# Fitting a minibinder to a Rotaria protein

The surface covered by this binder ran along an exposed strand edge of its target, an alcohol dehydrogenase-like N-terminal domain-containing protein from Rotaria. Around that edge lay a hydrophobic patch, several loops and a helix bearing acidic side chains. Our starting point was a minibinder of 79 residues.

Target: MASSEANERPRLISAMELVGAGGYDKLQIKKIPYREPNSDEVVIRVKFAGLNFADLMRRQGLYSPAPKFPYVPGFEASGVVEAIGSNVSQLAVGDRVIAFAGDGMWADLVTLSNDRCVKMPDNMSFEDGAALLVN

Starting binder: HKKTLSERLADFLRDVRERVARRLAERAERGEAGTEATEDHEFRDEDGNVLLRVRVVTTIDDDGNITPRFFLSFPPSSN

Modelled complex:
């Protein structure tokens, strides 16, 4: 029991960070700290995150003040629930979900509020789930 | 010489867009509407570790428009 839990939640995660104002030339792959979910949060193992360059550039131009760098971009992802907080009742580990937020989706694991996740229909592909909003 | 991950990703996306544009010119004469194709590409470091995977899903609509969609996936951290 304890050993399987330790193996399923690495201390670091793989993510793509935007490290300064710009486009693809400012992206770097990093290992960043894993964040444990609080009672209302879930952890999603990302299967696919949508790549939408136009939204990335538009967000940088619309901010006042400018975005704080570095940050992990990405508005939408599909994946599988890996962990849930104690107050989460509408989602369960193993659920296929769509997650969306203002950023953070370009990573292998994402910790976010459960209310930013929706269960996928059984016949929806992970690709389609990662492309509902921006494609 | 040595390209960064960012430069390699940009080159790959440009190459995909060029291939799509060439295919669009060819398909406008043949009517292959409704098809969907999938392509996978991996970016690795110098030691061979996968840093990033990109899946491209290309759709051709009834009007002959060819649209690539790009999806990122990240290998799990081993630590």
């Amino acid at each position: 029991m304890a050993s399987s839990e330790a193996n399923e939640r690495p201390r670091l995660i793989s993510a793509m960070e935007l490290v300064g104002a710009g486009g693809y030339d400012k992206l770097q792959i990093k290992k960043i700290p894993y964040r444990e979910p609080n009672s209302d949060e879930v952890v999603i193992r990302v299967k696919f995150a949508g790549l939408n360059f136009a939204d990335l550039m538009r967000r940088q131009g619309l901010y006042s003040p400018a975005p704080k760098f570095p940050y992990v971009p990405g508005f939408e992802a599909s994946g599988v629930v890996e962990a849930i907080g104690s107050n989460v009742s509408q989602l369960a580990v193993g659920d296929r979900v769509i997650a969306f937020a203002g950023d953070g989706m370009w990573a292998d694991l994402v910790t976010l509020s459960n209310d930013r996740c929706v269960k996928m229909p059984d016949n929806m592909s992970f690709e389609d789930g990662a492309a509902l909003l921006v494609n | 010489h040595k390209k960064t991950l960012s430069e390699r990703l940009a080159d790959f996306l440009r190459d995909v867009r060029e291939r799509v544009a060439r295919r669009l010119a060819e398909r406008a004469e043949r009517g292959e509407a409704g098809t969907e194709a999938t392509e996978d590409h991996e970016f690795r470091d110098e030691d061979g570790n996968v840093l990033l995977r990109v899946r491209v899903v290309t759709t051709i609509d009834d009007d002959g428009n060819i649209t690539p969609r790009f999806f990122l996936s990240f290998p799990p951290s081993s630590n």

Every structure and binding outcome here came from a model, and none was measured.

At the start, the binder's third strand paired with the target through backbone hydrogen bonds, from binder Phe70 to target Leu51 and from binder Leu72 to target Ala49. The following loop reached toward target Trp106, while the binder's first helix lay across target Tyr24 and Ile29. A script chose the edits, and each variant was built on and compared with the baseline, the best design up to that point.

## 1. S73N+F74N

In the S73N+F74N variant, predicted binding was much weaker than in the baseline. Binder Phe74, in the loop after the third strand, had nestled among target Ala15, Met16, Ile29, Trp106, Ala107 and Asp108, while binder Ser73 only grazed target Lys47 and Phe48. The variant could not be placed reliably. A small polar amide was plausibly a poor substitute for a ring in this largely hydrophobic pocket, although the two edits were not separated.

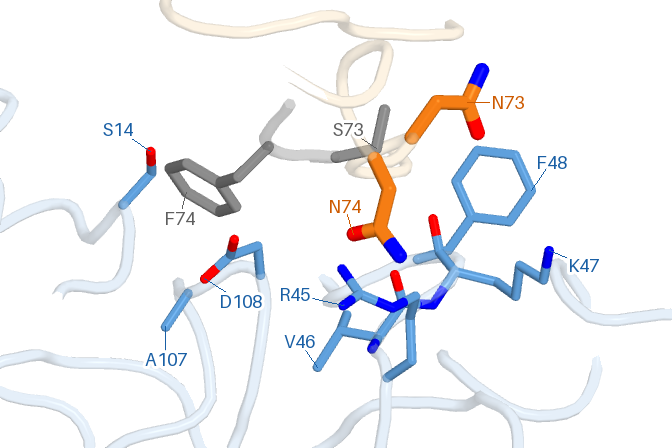
S73N+F74N is laid onto the earlier pose, with old side chains gray, new ones orange and target residues, including Lys47, Phe48 and Ala107, blue. These views use one predicted model apiece and draw its polar contacts as dashes; the description keeps to bonds found in a majority of the models.

## 2. P76S+N79Y

The P76S+N79Y variant was predicted to bind about as strongly, so the baseline stayed. In the binder's tail, Pro76 had brushed target Ser14, Arg45 and Asp108, and serine there made a hydrogen bond to that arginine. Binder Asn79 had skimmed target Arg11, whereas tyrosine found no lasting partner. Exposed hydrogen bonds compete with water, which may explain why the new one brought no evident gain.

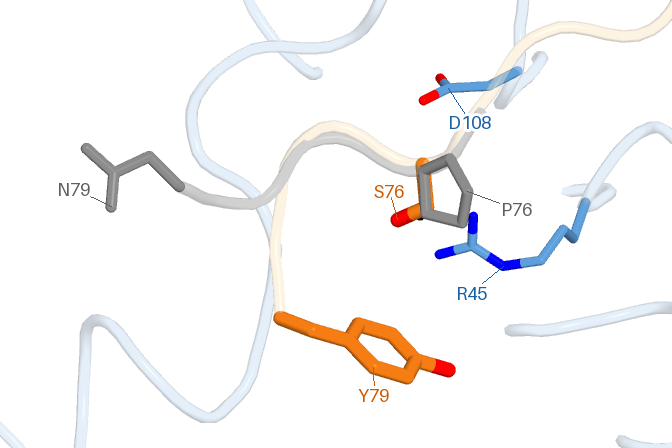
P76S+N79Y appears with target Arg45 and Asp108, the old binder laid onto the new pose.

## 3. L72F+F74I

With L72F+F74I made, binding was expected to be compromised. Besides its backbone bond, binder Leu72 had rested its side chain against target Leu51 and Trp106, close to the pocket holding binder Phe74. No dependable arrangement emerged afterward. Both positions stayed hydrophobic, which suggests that shape mattered as well as greasiness.

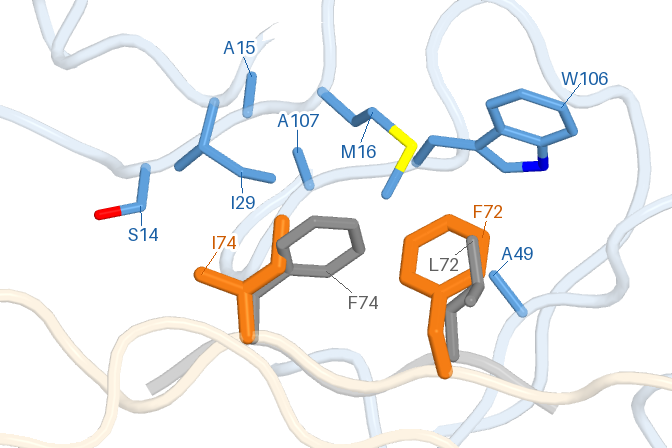
L72F+F74I is shown among target Met16, Ile29, Ala49 and Trp106.

## 4. R55K+F74K

In the R55K+F74K variant, the modelled hold on the target was far weaker. Arg55, on the binder's second strand, had leaned on target Phe48 and formed a salt bridge with target Glu127. Lysine preserved that charge, but at binder position 74 it brought a charge to the hydrophobic pocket. That seems the likelier cost, though the complex was too uncertain to show new contacts.

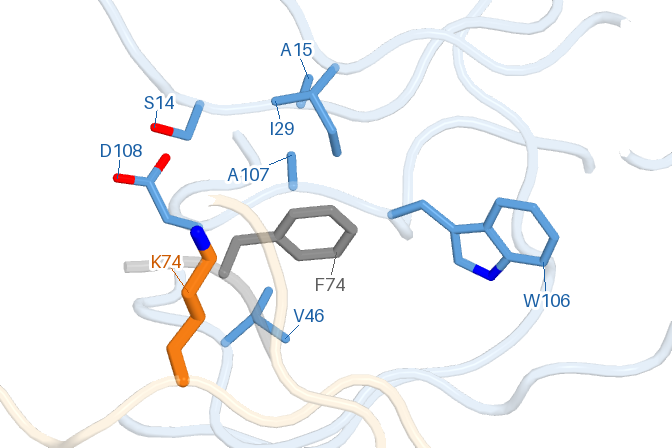
F74K is laid onto the earlier pose near target Ala15, Ile29, Trp106 and Asp108.

## 5. L13Q+F74Y

The L13Q+F74Y variant probably bound less strongly, according to the model, which found no convincing placement for it. Leu13, on the binder's first helix, had touched target Tyr24 and Leu51. Glutamine made that spot polar, while tyrosine added a hydroxyl to the ring at binder position 74. Either group might have been costly to bury without a hydrogen-bonding partner.

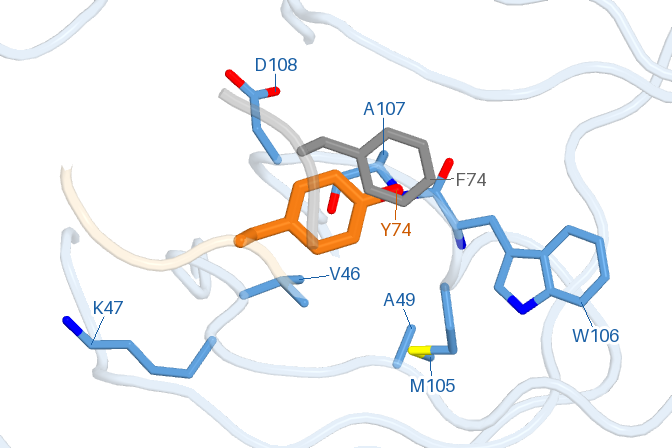
F74Y is laid onto the earlier pose beside target Val46, Ala49 and Trp106.

## 6. F71K+S73F

Making F71K+S73F was predicted to impair binding. Phe71, on the binder's third strand, had covered target Phe48, Glu127, Ala130 and Ala131. We might imagine lysine pairing with that glutamate, but no trustworthy complex appeared. Lost hydrophobic cover could account for this, as could crowding from the new ring at the binder's lightly engaged position 73.

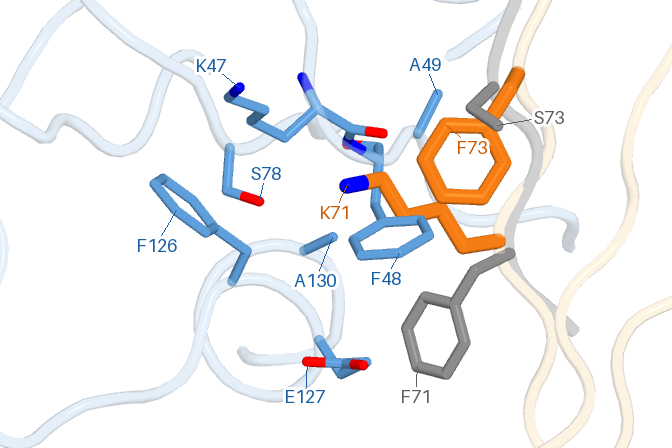
F71K+S73F is laid onto the earlier pose with target Lys47, Phe48, Glu127 and Ala130.

## 7. F71Y+L72V

In the F71Y+L72V variant, computed binding was weaker than in the baseline, and the binder's position was left unresolved. Tyrosine added a hydroxyl where binder Phe71 had met the target helix. Valine, although comfortable in strands, is shorter than leucine and may have fallen short of target Leu51 and Trp106. The starting design remained the baseline.

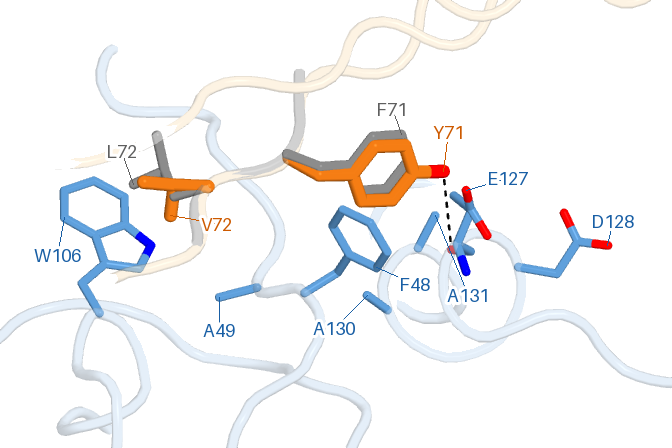
F71Y+L72V is shown against target Phe48, Ala49, Trp106 and Glu127.

## 8. E26R+F71L

The E26R+F71L variant was predicted to bind more strongly and became the baseline. Binder Leu71 kept contact with target Phe48, Glu127 and Ala130 but let go of Ala131. Elsewhere, binder Leu9 reached target Met16, while the salt bridge from binder Arg69 to target Asp128 and the hydrogen bond from binder Pro75 to target Ser14 disappeared.

An aromatic ring was apparently unnecessary at position 71. Still, leucine cannot take sole credit: binder position 26 had no persistent target contact before or after, but reversing its charge could have affected the first helix or the attraction to acidic target residues.

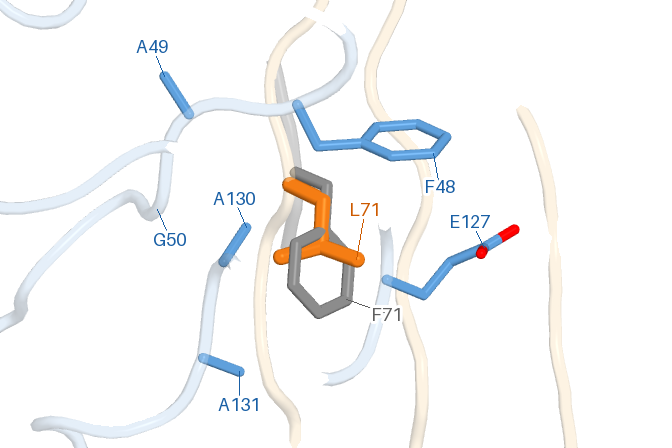
F71L is shown with target Phe48, Glu127, Ala130 and Ala131.

## 9. S6D+T58A

With S6D+T58A made, binding was expected to suffer, and the edits were dropped. Ser6, on the binder's first helix, had hydrogen-bonded to the backbone of target Tyr24 and Leu27 and touched Asp25. Aspartate instead lay against target Gln28. Binder Leu9 replaced Leu5 on target Ile29, binder Arg14 met target Tyr24, and binder Arg55 left target Phe48.

Position 58, on the binder's second strand, had no stable target contact in either form, though alanine generally supports a strand less well than threonine. Either edit could have contributed.

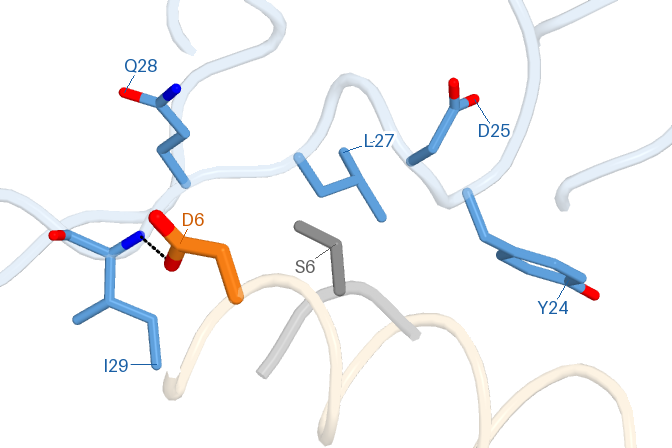
S6D is shown beside target Tyr24, Asp25, Leu27 and Gln28.

## 10. L72W+S77W

In the L72W+S77W variant, the predicted association was far weaker, with no well-defined complex. Tryptophan may have been too large for the space binder Leu72 occupied beside target Leu51 and Trp106. In the tail, binder Ser77 had made hydrogen bonds with target Leu12, Ser14 and Asp108, a close polar fit that another bulky ring could also have disrupted.

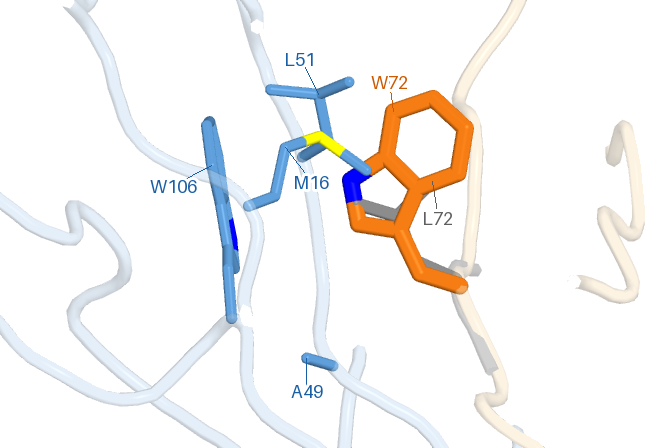
L72W is shown among target Met16, Ala49, Leu51 and Trp106.

## 11. S6T+A10V

The S6T+A10V variant probably bound about as strongly, as modelled, and was not carried forward. Binder Thr6 kept the hydrogen bond to the backbone of target Leu27 and touched Tyr24 and Asp25, but lost the bond to Tyr24. Binder Val10 met target Tyr24, as alanine had. Binder Leu9 and Leu13 gained contact with target Phe53, and binder Pro75 regained its bond to target Ser14. This helix face seemed to tolerate slightly larger side chains without profiting from them.

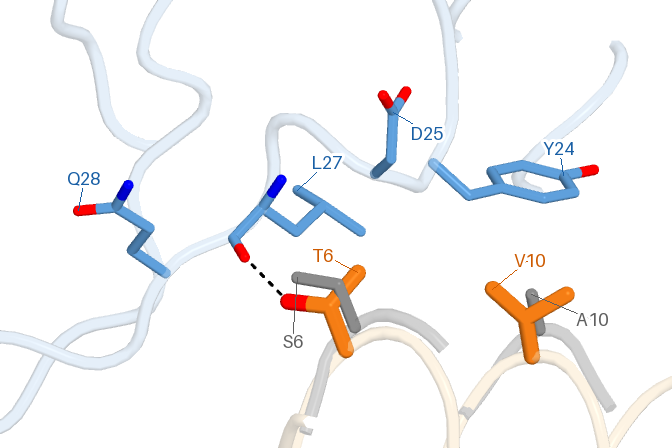
S6T+A10V is shown with target Tyr24, Asp25, Leu27 and Gln28.

## 12. L52M+F74R

Making L52M+F74R was predicted to compromise binding severely, and no credible placement remained. Leu52, on the binder's second strand, had only glancing contact with target Ile29, and methionine was a mild substitution. Arginine at binder position 74 again put a charge where a ring had met target Met16 and Trp106, making it the more plausible cause.

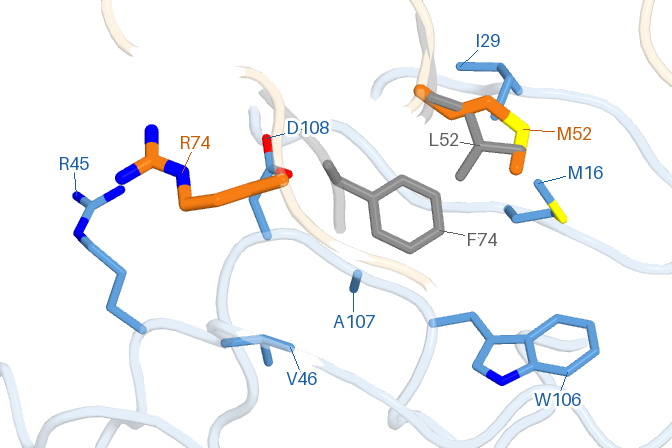
L52M+F74R is shown near target Met16, Ile29, Trp106 and Asp108.

## 13. F70K+F74P

In the F70K+F74P variant, computed binding was much weaker than in the baseline. Binder Phe70 had engaged target Leu51 through both a backbone bond and nonpolar contact. Lysine could in principle keep the bond but offered a poorer hydrophobic surface, while proline removed the ring from the pocket and constrained the binder's loop. These remain inferences, since the new contacts could not be established.

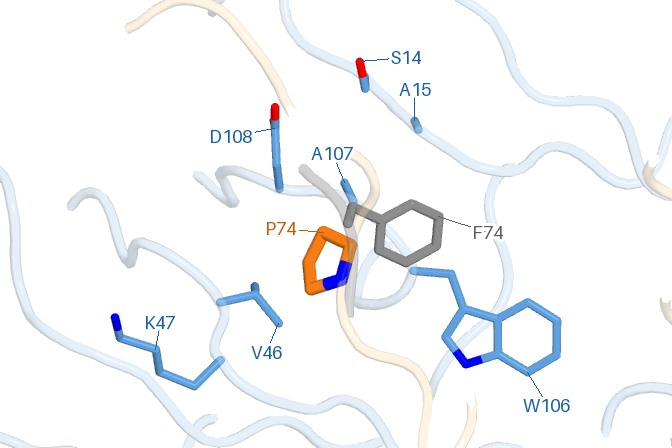
F74P is laid onto the earlier pose near target Ala15, Trp106 and Ala107.

## 14. R69F+L72K

The R69F+L72K variant was expected to bind far less strongly, and its docking was uncertain. Arg69, on the binder's third strand, had rested on target Ala131, and phenylalanine removed its positive charge beside the acidic helix. Lysine at binder position 72 would have pointed a charge toward target Leu51 and Trp106, probably an expensive place to shed water.

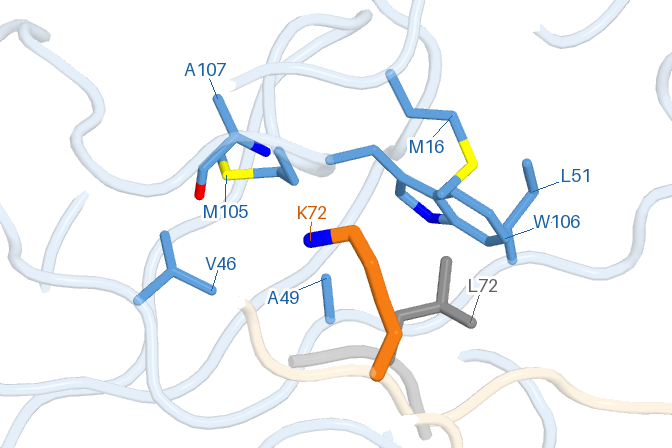
L72K is shown among target Met16, Ala49, Leu51 and Trp106.

## 15. L5I+F74V

With L5I+F74V made, modelled binding was diminished. Binder Val74 reached only target Ser14 and Ala107, giving up the ring's contacts with Met16, Ile29 and Trp106, among others. On the binder's first helix, Leu5 had met target Ile29, whereas isoleucine merely grazed target Leu27. Binder Val54 picked up target Leu51, but binder Ser73 left target Phe48 and binder Ser77 lost its bond to target Ser14. An underfilled pocket fits this result, though the helix edit may have shared the cost.

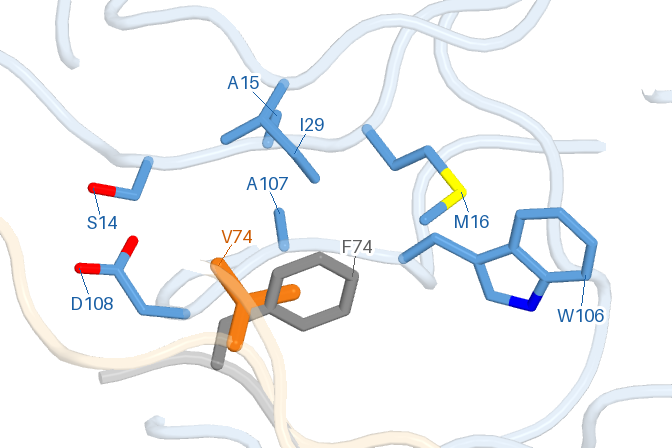
F74V is shown with target Ser14, Met16, Ile29, Trp106 and Ala107.

## 16. S6D+R19N

In the S6D+R19N variant, predicted binding was much stronger, and this became the baseline. Binder Asp6 traded serine's bonds to the backbone of target Tyr24 and Leu27 for close contact and a hydrogen bond with target Gln28. Binder Leu9 spread onto target Leu27, Gln28 and Ile29, as binder Leu5 left Ile29. Position 19, on the same binder helix, had no lasting target contact either way.

Recall that S6D had lowered predicted binding on the same baseline when paired with T58A, and had shown no hydrogen bond to target Gln28. The accompanying edit therefore seemed to matter. Perhaps T58A masked a benefit, or R19N helped the helix settle; the contacts could not decide.

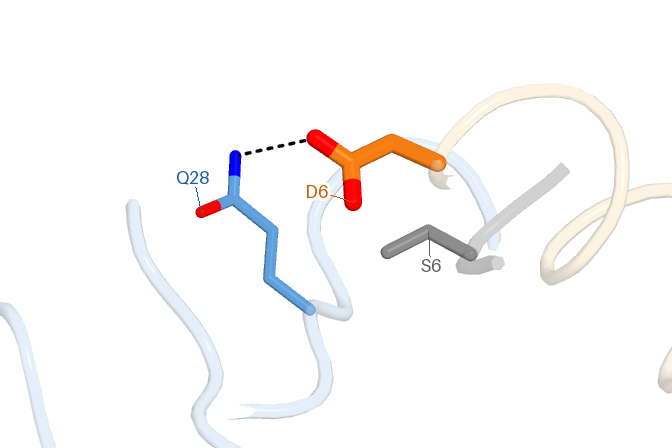
S6D is shown beside target Gln28, the old binder laid onto the new pose.

## 17. L9I+L71A

The L9I+L71A variant was predicted to bind much less strongly and was set aside. Binder Leu9 had spanned target Met16, Leu27, Gln28 and Ile29, but isoleucine retained only Ile29. Binder Ala71 kept target Phe48 while losing Glu127 and Ala130. Binder Phe43 and Leu72 also lost target Ile29 and Met16, respectively. New contacts from binder Leu52, Arg55 and Arg69 to target Met16, Glu127 and Asn135 apparently did not compensate. Both leucines seemed to supply a reach that their replacements lacked.

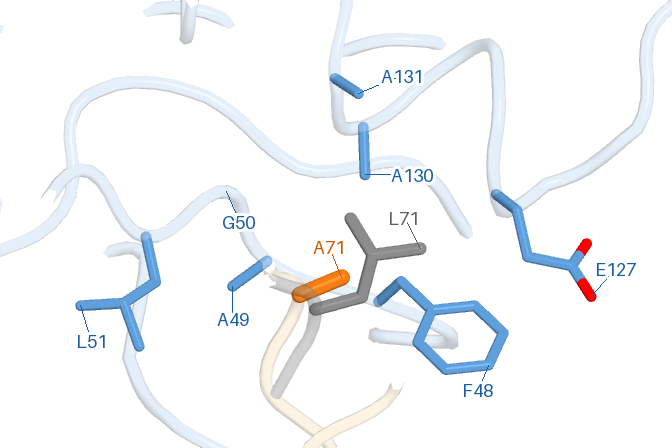
L71A is shown with target Phe48, Glu127, Ala130 and Ala131.

## What this target wanted

The best design came from variant 16 and carried S6D+R19N+E26R+F71L. It was predicted to bind far better than the start, with a confidently modelled interface.

Final binder: HKKTLDERLADFLRDVRENVARRLARRAERGEAGTEATEDHEFRDEDGNVLLRVRVVTTIDDDGNITPRFLLSFPPSSN

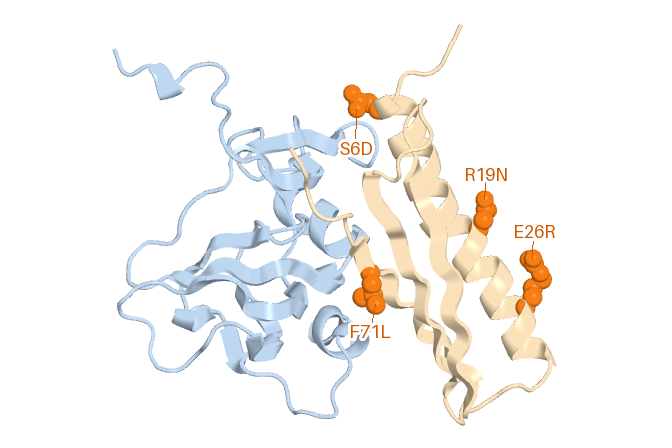
The whole final complex shows the target in pale blue and the binder in pale orange, with the side chains of S6D+R19N+E26R+F71L as orange spheres.

Because the edits always came in pairs, our lessons about single positions are inferences. The predictions favored a binder strand whose Phe70 and Leu72 made backbone bonds to target Leu51 and Ala49, with hydrophobic side chains of the proper size around them. Binder Leu71 covered target Phe48 and the neighboring helix, binder Leu72 met target Trp106, and binder Phe74 filled the pocket by target Met16, Trp106 and Ala107. Every variant that replaced Leu72 or Phe74 fared worse.

Around that core, the predictions favored binder Leu9 lying across target Met16 and Ile29, binder Leu13 against target Met16 and Phe53, and binder Arg55 and Arg69 pairing with target Glu127 and Asp128. Binder Asp6, bonded to target Gln28, was favored in the company of Asn19, while binder positions 10, 76 and 79 tolerated the changes tried.

The things to avoid, by these predictions, were positive charges at binder positions 71, 72 and 74, a small polar residue or proline at 74, and side chains too short or too bulky for those sites. The model preferred leucine at 71 and 72 and phenylalanine at 74, with polar and charged partners around the rim.